# Mutating a minibinder against a Bacillales glycosyltransferase

The target is a glycosyltransferase family 2 protein from Bacillales.

Target sequence: MKKICFAILVHNYKEALKDMVDNIRHFCPHSSIVLYNGGDDPELCKGLGLPICPTSKKLVYPTSISTYMSEVMKWLIDSKYEFDYLINLDSDCLFAKQGFEQFVDKEMNNSDYMGVRVRVPTDNWIPYQNFQKEWVLWKSVFKQDELLCCFNVGQIFSKQLVGNIVKISETYQIKQKLLQTRSKGIVEIVYVSLAHKLGARIKPYPIETASSIRFRPHFTAEEIKKCLQNNPYEYLFHPVYRDMHNETRTWIRTLI

Starting binder sequence: QKIQTFFMSAAELRHLRRLIEALDARPTPARRRALVAVVRREIREHPIPFTATTEADLDRISDKRLLSVAGALHRFGADILDQILNPDSRYRR

Backbone model:
């Protein structure tokens, strides 16, 4: 079985982070976890026995928030961290069913990248409009390439693709460009578009799997129970409130 | 590689929701056929597989499974449309 590394971006709620770590250890027991502390509290990610990206810093929306994946990717490659797939998650994700590791292993057999709702961006989407207004910044990187977009949570990158993104990011100074952008949501364009430029075999998650990874609203326990009864392909649920007393989080904790 | 723009209009999403609700409320062969037709059309319009449920499966699966697949399709389209129409609320992290 291929090794998954989950990279969790964390801003707040240490207790919810610990709960998520316990949840991943139960439902994805063969996977590793690394953390990026993007919040104000330097102690936020400490005490869990997990690696923390050494360049972690308070992330500021919309500019520096997009840089954390480039920092994590470079760190894992430079440190020769052992993984086959890198998956980025926010700290408001929880698993509610076994089988995600096997699903990823199967789906990524002939692919290099999988993302939620991968598509060609359209001119009526504000982040893409803002990206186009900043085209002078990105022209040297993407030139005549087709651009793609996706939902940020749950992007899956093969190790080879991560290495290639690190190399091309150094060539085109992608981190420096990400620090200059004013485009809200540019993380949903740049990484999948770099993968595409690099010739990665890209596919979207099956919609059945993607339907539990959404922008809003937060999942209720009743919703998740119905999903699990009727859909064999839902594993990871996003978003779930970070409040430790939230009914959904409490109910999911009973599954461990 | 033929990655496509996958958008359902607000009108198409309302139609899909009505078909889901109709079959869920009272299963009939006519209601099932109407929902299958919409789901099959969406699968055919996207040559890169974006569903775990094949076109052949649509003729074989239970009404409950069909409602789940159609519900997943509706949520997929609705989430994309919401991201387009309400960008400010989306990008306040």
């Amino acid at each position: 079985m291929k090794k998954i590394c989950f990279a969790i971006l964390v801003h707040n709620y240490k207790e919810a982070l610990k709960d998520m770590v316990d949840n991943i250890r139960h439902f994805c027991p063969h996977s590793s976890i690394v953390l990026y502390n993007g919040g104000d509290d330097p102690e936020l990610c400490k005490g869990l026995g997990l690696p923390i990206c050494p360049t972690s810093k308070k992330l500021v929306y919309p500019t520096s928030i997009s840089t954390y994946m480039s920092e994590v990717m470079k760190w894992l490659i430079d440190s020769k961290y052992e993984f086959d797939y890198l998956i980025n998650l926010d700290s408001d994700c929880l698993f509610a069913k076994q089988g995600f590791e096997q699903f990823v292993d199967k789906e990524m057999n002939n692919s290099d990248y999988m993302g939620v709702r991968v598509r060609v961006p359209t001119d009526n989407w504000i982040p893409y409009q803002n990206f186009q207004k900043e085209w002078v910044l990105w022209k040297s990187v993407f030139k005549q390439d087709e651009l793609l977009c996706c939902f940020n949570v749950g992007q899956i990158f093969s190790k080879q693709l991560v290495g290639n993104i690190v190399k091309i990011s150094e060539t085109y100074q992608i981190k420096q460009k990400l620090l200059q952008t004013r485009s809200k949501g540019i993380v949903e364009i740049v990484y999948v578009s770099l993968a595409h430029k690099l010739g990665a075999r890209i596919k979207p998650y099956p919609i059945e799997t993607a339907s539990s990874i959404r922008f809003r609203p937060h999942f209720t326990a009743e919703e998740i129970k119905k999903c699990l009864q009727n859909n064999p392909y839902e594993y990871l649920f996003h978003p779930v409130y970070r409040d430790m007393h939230n009914e959904t989080r409490t109910w999911i904790r009973t599954l461990i | 590689q033929k990655i496509q723009t996958f958008f359902m209009s607000a009108a198409e999403l309302r139609h899909l929701r009505r078909l889901i609700e109709a079959l869920d409320a009272r299963p009939t062969p006519a209601r099932r056929r109407a929902l299958v037709a919409v789901v099959r059309r969406e699968i055919r319009e996207h040559p890169i597989p974006f569903t775990a449920t094949t076109e052949a499966d649509l003729d074989r699966i239970s009404d409950k499974r069909l409602l789940s697949v159609a519900g997943a399709l509706h949520r997929f389209g609705a989430d994309i449309l919401d991201q387009i129409l309400n960008p400010d609320s989306r990008y306040r992290r």

Nothing here is measured in an assay: all structures and effects on binding are a model's predictions.

## The binder's N-terminal loop

What happens when F7T puts a small polar side chain in place of an aromatic ring in the starting binder?

Prediction: Predicted binding is greatly reduced, and the starting design remains the current lead. Binder F7 has no consistent contact with the target, yet with T7 the binder cannot be placed reliably. The contacts do not explain this. The ring may support the binder's own structure in a way threonine cannot.

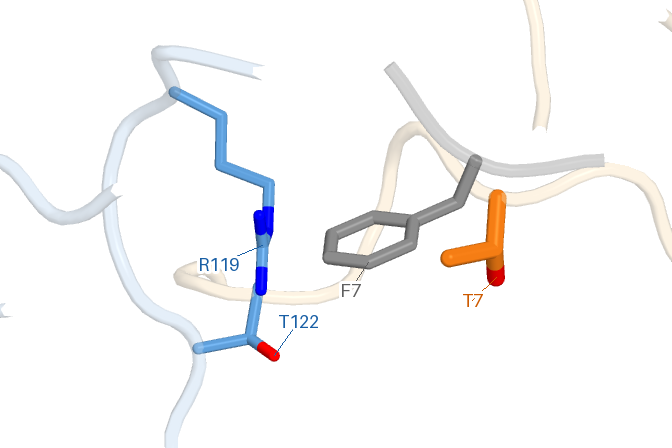
F7T is shown with target R119 and T122, with the old side chain in gray, the new one in orange and the target's residues in blue. Each close-up shows one of several predicted models, with close polar atoms joined by dashes; the description keeps to bonds found in a majority of the models.

## Helix 4 and the central loop

How does the binder respond to S68G, which removes a serine side chain from helix 4?

Prediction: The modelled interaction gets much stronger, and this design becomes the current lead. Binder S68 rests against target N230 and hydrogen-bonds to its backbone, whereas G68 only grazes target N230 and N231. New packing appears between binder K64 and target N230, binder A52 and target P206, and binder T5 and target V120. Binder R65 leaves target Y233, and binder Q83 loses its hydrogen bond to target R119. Glycine usually destabilizes a helix, but here the space it frees may let the binder settle more comfortably.

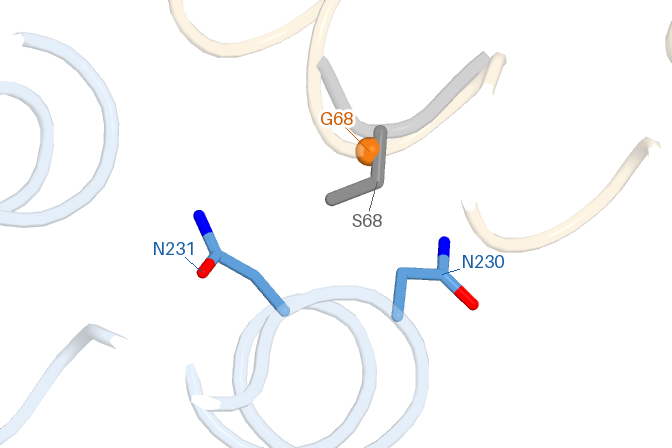
S68G is shown beside target N230 and N231.

With S68G carried forward, what does A52L do in the binder's central loop?

Prediction: Predicted binding is essentially unchanged, so the current lead keeps alanine. Both residues lie against target P206 and Y233 and hydrogen-bond through their backbone to target E208. Elsewhere, binder A72 loses touch with target E208. The larger side chain seems to fit without finding a new partner.

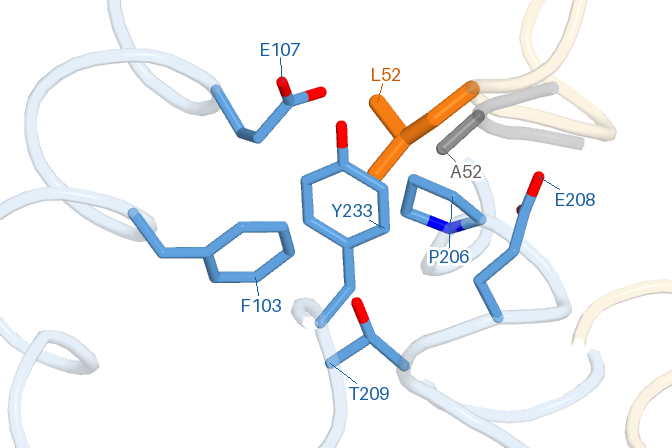
A52L appears among target residues that include P206, E208 and Y233.

What is the effect of R75A, which replaces a long, charged side chain in helix 4 with a methyl group?

Prediction: The mutation is computed to be strongly unfavorable and is not kept. Binder R75 packs against and hydrogen-bonds to target S211, and forms a salt bridge with target E234. With alanine, no dependable bound arrangement emerges. These polar links probably outweigh any repulsion between the arginine and nearby target R214.

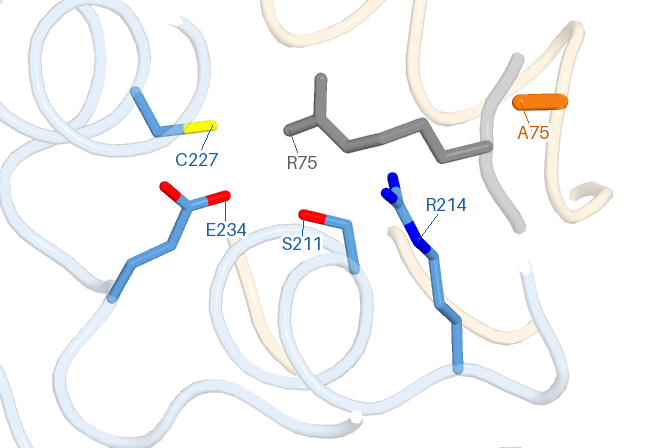
R75A is drawn with target S211, R214, C227 and E234.

How does F76Y, which adds a hydroxyl to the next binder residue, affect the complex?

Prediction: The modelled interaction gets much weaker, and F76 stays. The phenylalanine ring lies against target R117 and I207, while the tyrosine design has no trustworthy placement. A plain ring suits the nonpolar surfaces of isoleucine and the arginine stem. The hydroxyl may lack room there, or may be buried without a hydrogen-bond partner.

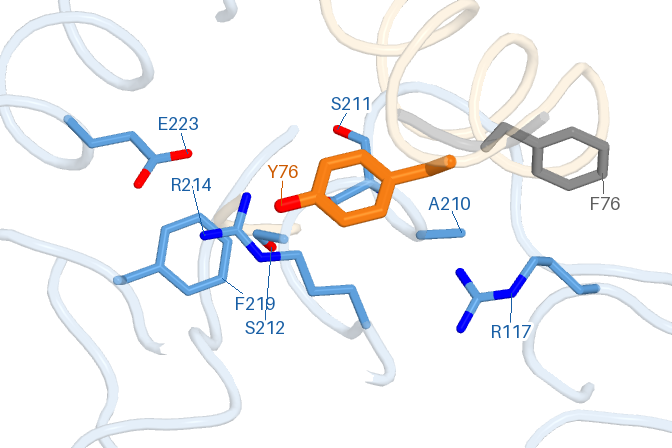
F76Y is shown with target residues including R117, S211 and R214.

What follows from R65K, an exchange of one positive residue for another in helix 4?

Prediction: Predicted binding is reduced, so the current lead stands. Binder R65 leans on target P232, but K65 holds no lasting contact, and binder A52 also comes away from target P206. Charge alone seems insufficient. Arginine's reach and flat guanidinium group may be what suits the proline ring.

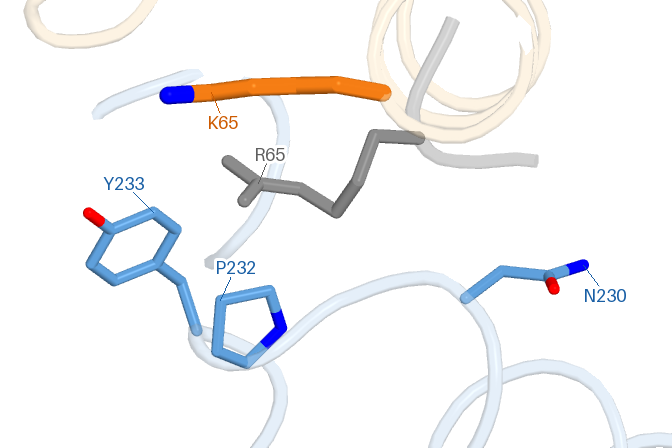
R65K is seen next to target N230, P232 and Y233.

Back in the central loop, what does A52G do by removing the side chain altogether?

Prediction: The mutation is computed to be about neutral and is not adopted. Binder G52 only brushes target Y233, giving up alanine's packing on target P206 and its backbone bond to target E208. The loop rearranges: the backbone hydrogen bond with target I207 passes from binder F50 to P49, and binder I48 takes over from T51 in packing there. This adjustment may offset the loss. Along with A52L, it suggests that side-chain size matters little here.

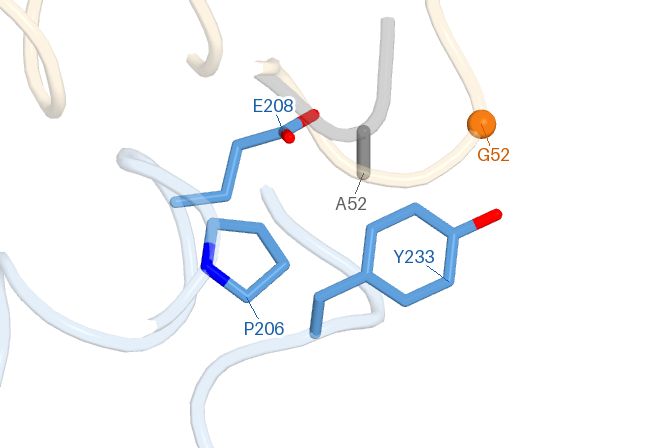
A52G is displayed with target P206, E208 and Y233.

How does R65V, which puts a short, branched hydrophobic residue in helix 4, compare with the current lead?

Prediction: Predicted binding is sharply reduced, and R65 is retained. The arginine reaches target P232, whereas the valine design cannot be docked with confidence. As with lysine, the missing guanidinium group may matter. Valine is also much shorter and less suited to a helix, which could account for the larger loss.

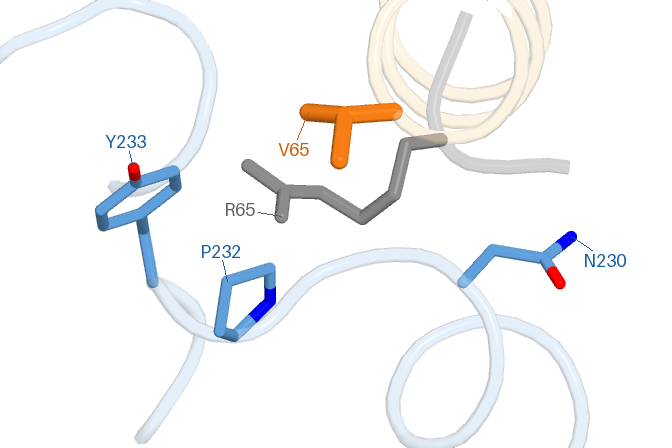
R65V is pictured near target N230, P232 and Y233.

What happens when I84F brings an aromatic ring to the far end of helix 4?

Prediction: This design is computed to be highly unfavorable and is set aside. Binder I84 nestles against target N124 and W125, but with F84 the binder's position becomes uncertain. The rigid ring may be too bulky for the site, though there is no reliable structure to confirm a clash.

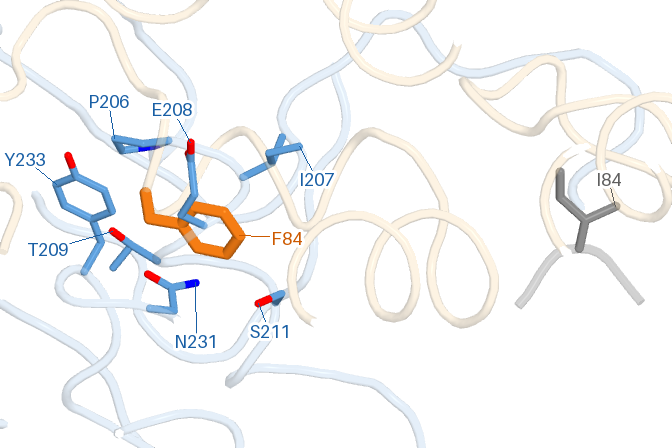
I84F is shown with target residues including P206, I207, E208 and Y233.

## The loops and helix 4 around target I207 and R119

What does F50L, a change from aromatic to aliphatic in the binder's central loop, do?

Prediction: The modelled interaction gets far weaker, so F50 remains. In the current lead, binder F50 packs against target I207 and the two share a backbone hydrogen bond. The leucine design yields no convincing complex. Since leucine has the same backbone groups, the ring is probably what matters, either for packing or for shaping the loop.

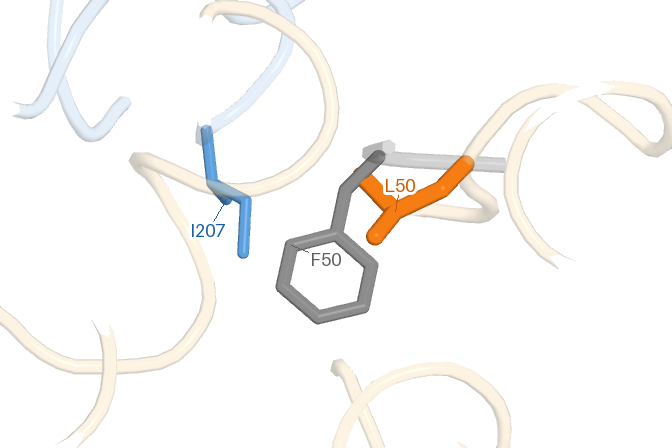
F50L is drawn beside target I207.

How does T5W, which places a large indole ring in the binder's N-terminal loop, fare?

Prediction: It is computed to be unfavorable, and the current lead keeps T5. Threonine sits against target V120 and T122, while tryptophan lies on target R119 instead. Binder Y91 gains contact with target P127, but binder D82 loses its packing on target F215 and R216, and binder I84 loses target N124. The ring may not fit the threonine's site, disturbing the seating of helix 4.

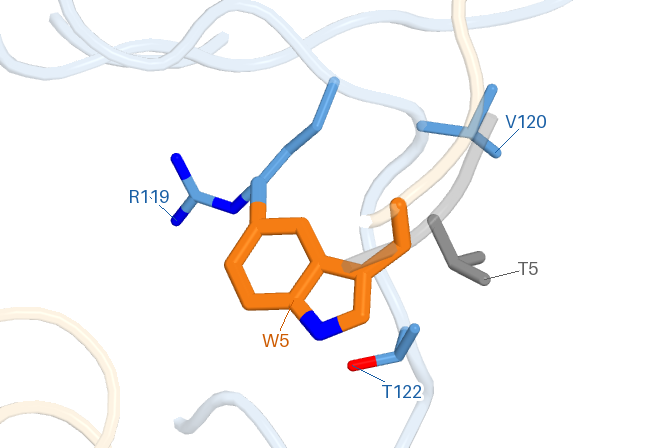
T5W appears with target R119, V120 and T122.

What is the result of T53V, which swaps a hydroxyl for a methyl group in the central loop?

Prediction: The modelled interaction stays about as strong, and the mutation is not carried forward. Binder T53 hydrogen-bonds to target E208 through both side chain and backbone, whereas V53 scarcely reaches it. Binder A52 also loses target P206. As with A52G, binder I48 and P49 take up contacts with target I207 that T51 and F50 give up, which may compensate.

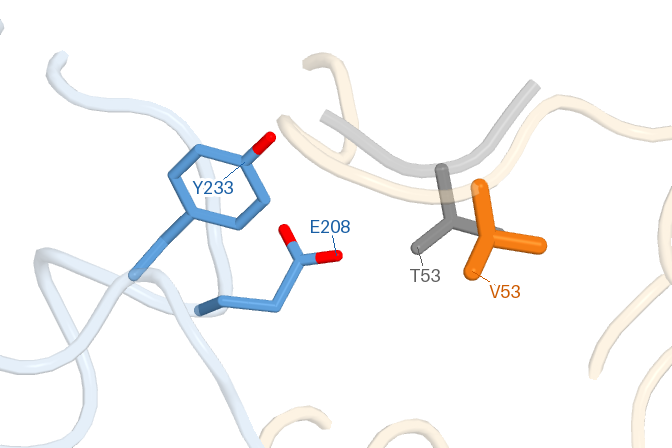
T53V is shown alongside target E208 and Y233.

What happens when D79W replaces an acidic residue in helix 4 with tryptophan?

Prediction: Predicted binding is greatly reduced, and D79 stays. The aspartate forms a salt bridge with target R117, hydrogen-bonds to the backbone of target F215, and packs against both and target R214. W79 merely packs against target R117 and R119, and the binder shifts. Despite new hydrogen bonds to target N124 and W125, binder I3 loses target V118 and R119, and binder Q4 loses its backbone bond to target V120. The small carboxylate appears to hold the binder in register.

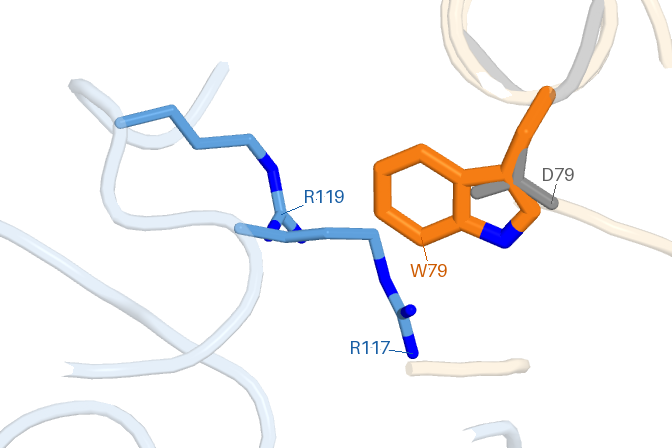
D79W is displayed with target R117 and R119.

How does P49Y, which exchanges a proline in the central loop for tyrosine, change the interaction?

Prediction: Predicted binding is greatly improved, making S68G+P49Y the current lead. Binder P49 has no persistent contact in the previous lead. Y49 packs against target P204 and I207, hydrogen-bonds through its side chain to the backbone of target V118, and pairs its own backbone with that of target I207. In exchange, binder F50 and A52 lose their backbone bonds to target I207 and E208, respectively, and binder T51 leaves target I207. The gain plausibly comes from combining a ring, a hydroxyl and a backbone NH, the last of which proline lacks.

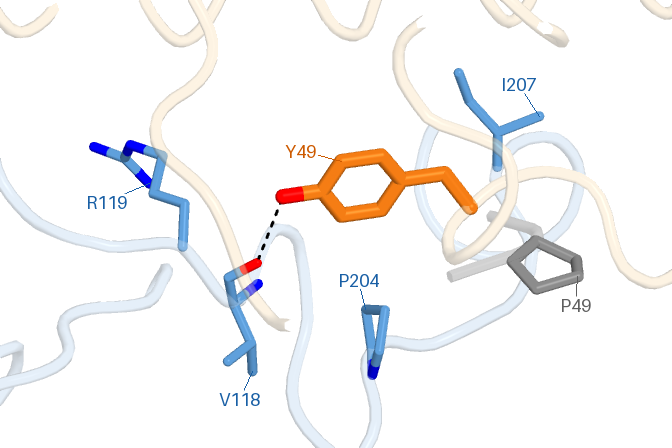
P49Y is seen with target V118, R119, P204 and I207.

## The C-terminal end of helix 4

On the S68G+P49Y background, what does removing a negative charge with D82A do?

Prediction: The mutation is computed to be roughly neutral, and the current lead is unchanged. Binder D82 packs against target F215 and R216 and forms a salt bridge with the latter, while A82 has no stable contact. Binder R90 also loses target F151 and its salt bridge with target E188. The contacts do not explain why this costs so little, although salt bridges open to water often contribute only modestly.

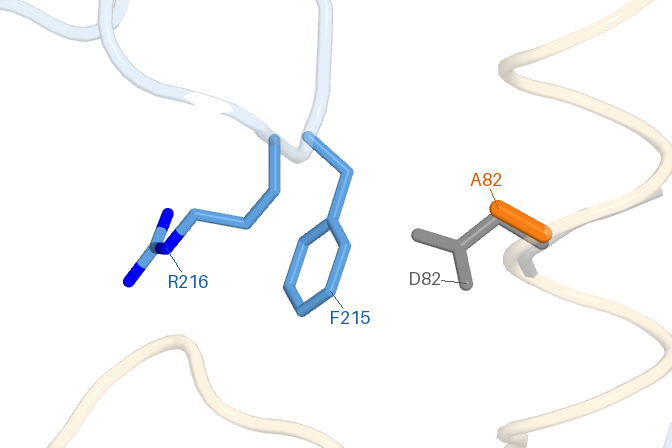
D82A is pictured with target F215 and R216.

What does I84V, which shortens a branched binder side chain by one carbon, do?

Prediction: Predicted binding is about the same, so I84 is kept. Valine rests against target N124 and W125 just as isoleucine does. Taken with I84F, this suggests that the site accepts a compact aliphatic residue more readily than a large ring.

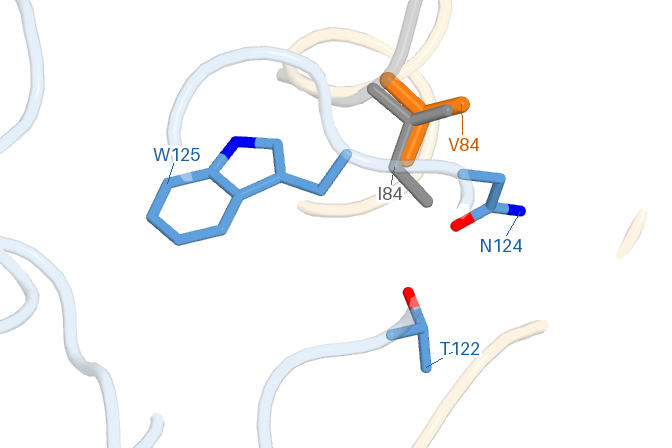
I84V is drawn with target T122, N124 and W125.

## The whole interface

The best design overall is S68G+P49Y, with a confidently modelled interface and predicted binding far better than that of the starting design.

Final binder sequence: QKIQTFFMSAAELRHLRRLIEALDARPTPARRRALVAVVRREIREHPIYFTATTEADLDRISDKRLLGVAGALHRFGADILDQILNPDSRYRR

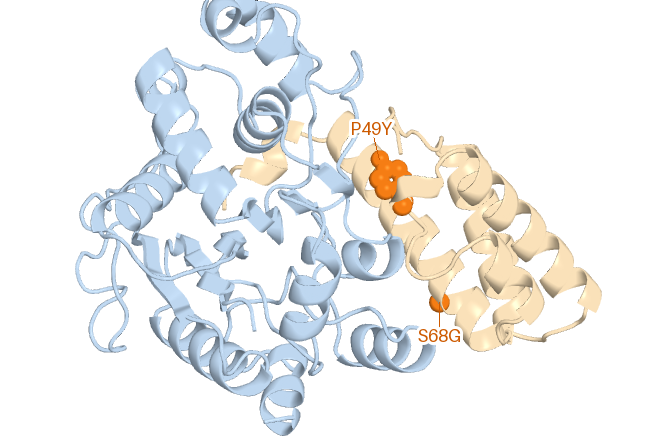
The whole final complex is shown with the target in pale blue, the binder in pale orange and the side chains that differ from the start as orange spheres.

The predictions favor aromatic residues around target I207: tyrosine at binder position 49, where it also reaches the backbone of target V118, and phenylalanine at binder positions 50 and 76. Along binder helix 4, they favor R75 facing target S211 and E234, D79 facing target R117 and F215, R65 against target P232, and glycine at position 68 beside target N230. Binder position 84 suits isoleucine or valine against target N124 and W125. In the binder's N-terminal loop, T5 and F7 are preferred to the alternatives tried, although F7 has no clear target partner.

Binder positions 52, 53 and 82 tolerate the mutations tried, even when hydrogen bonds or salt bridges disappear. The predictions argue against bulky rings at binder positions 5, 79 and 84, a hydroxyl on F76, loss of the ring at position 7 or 50, and replacement of the arginine at position 65 or 75.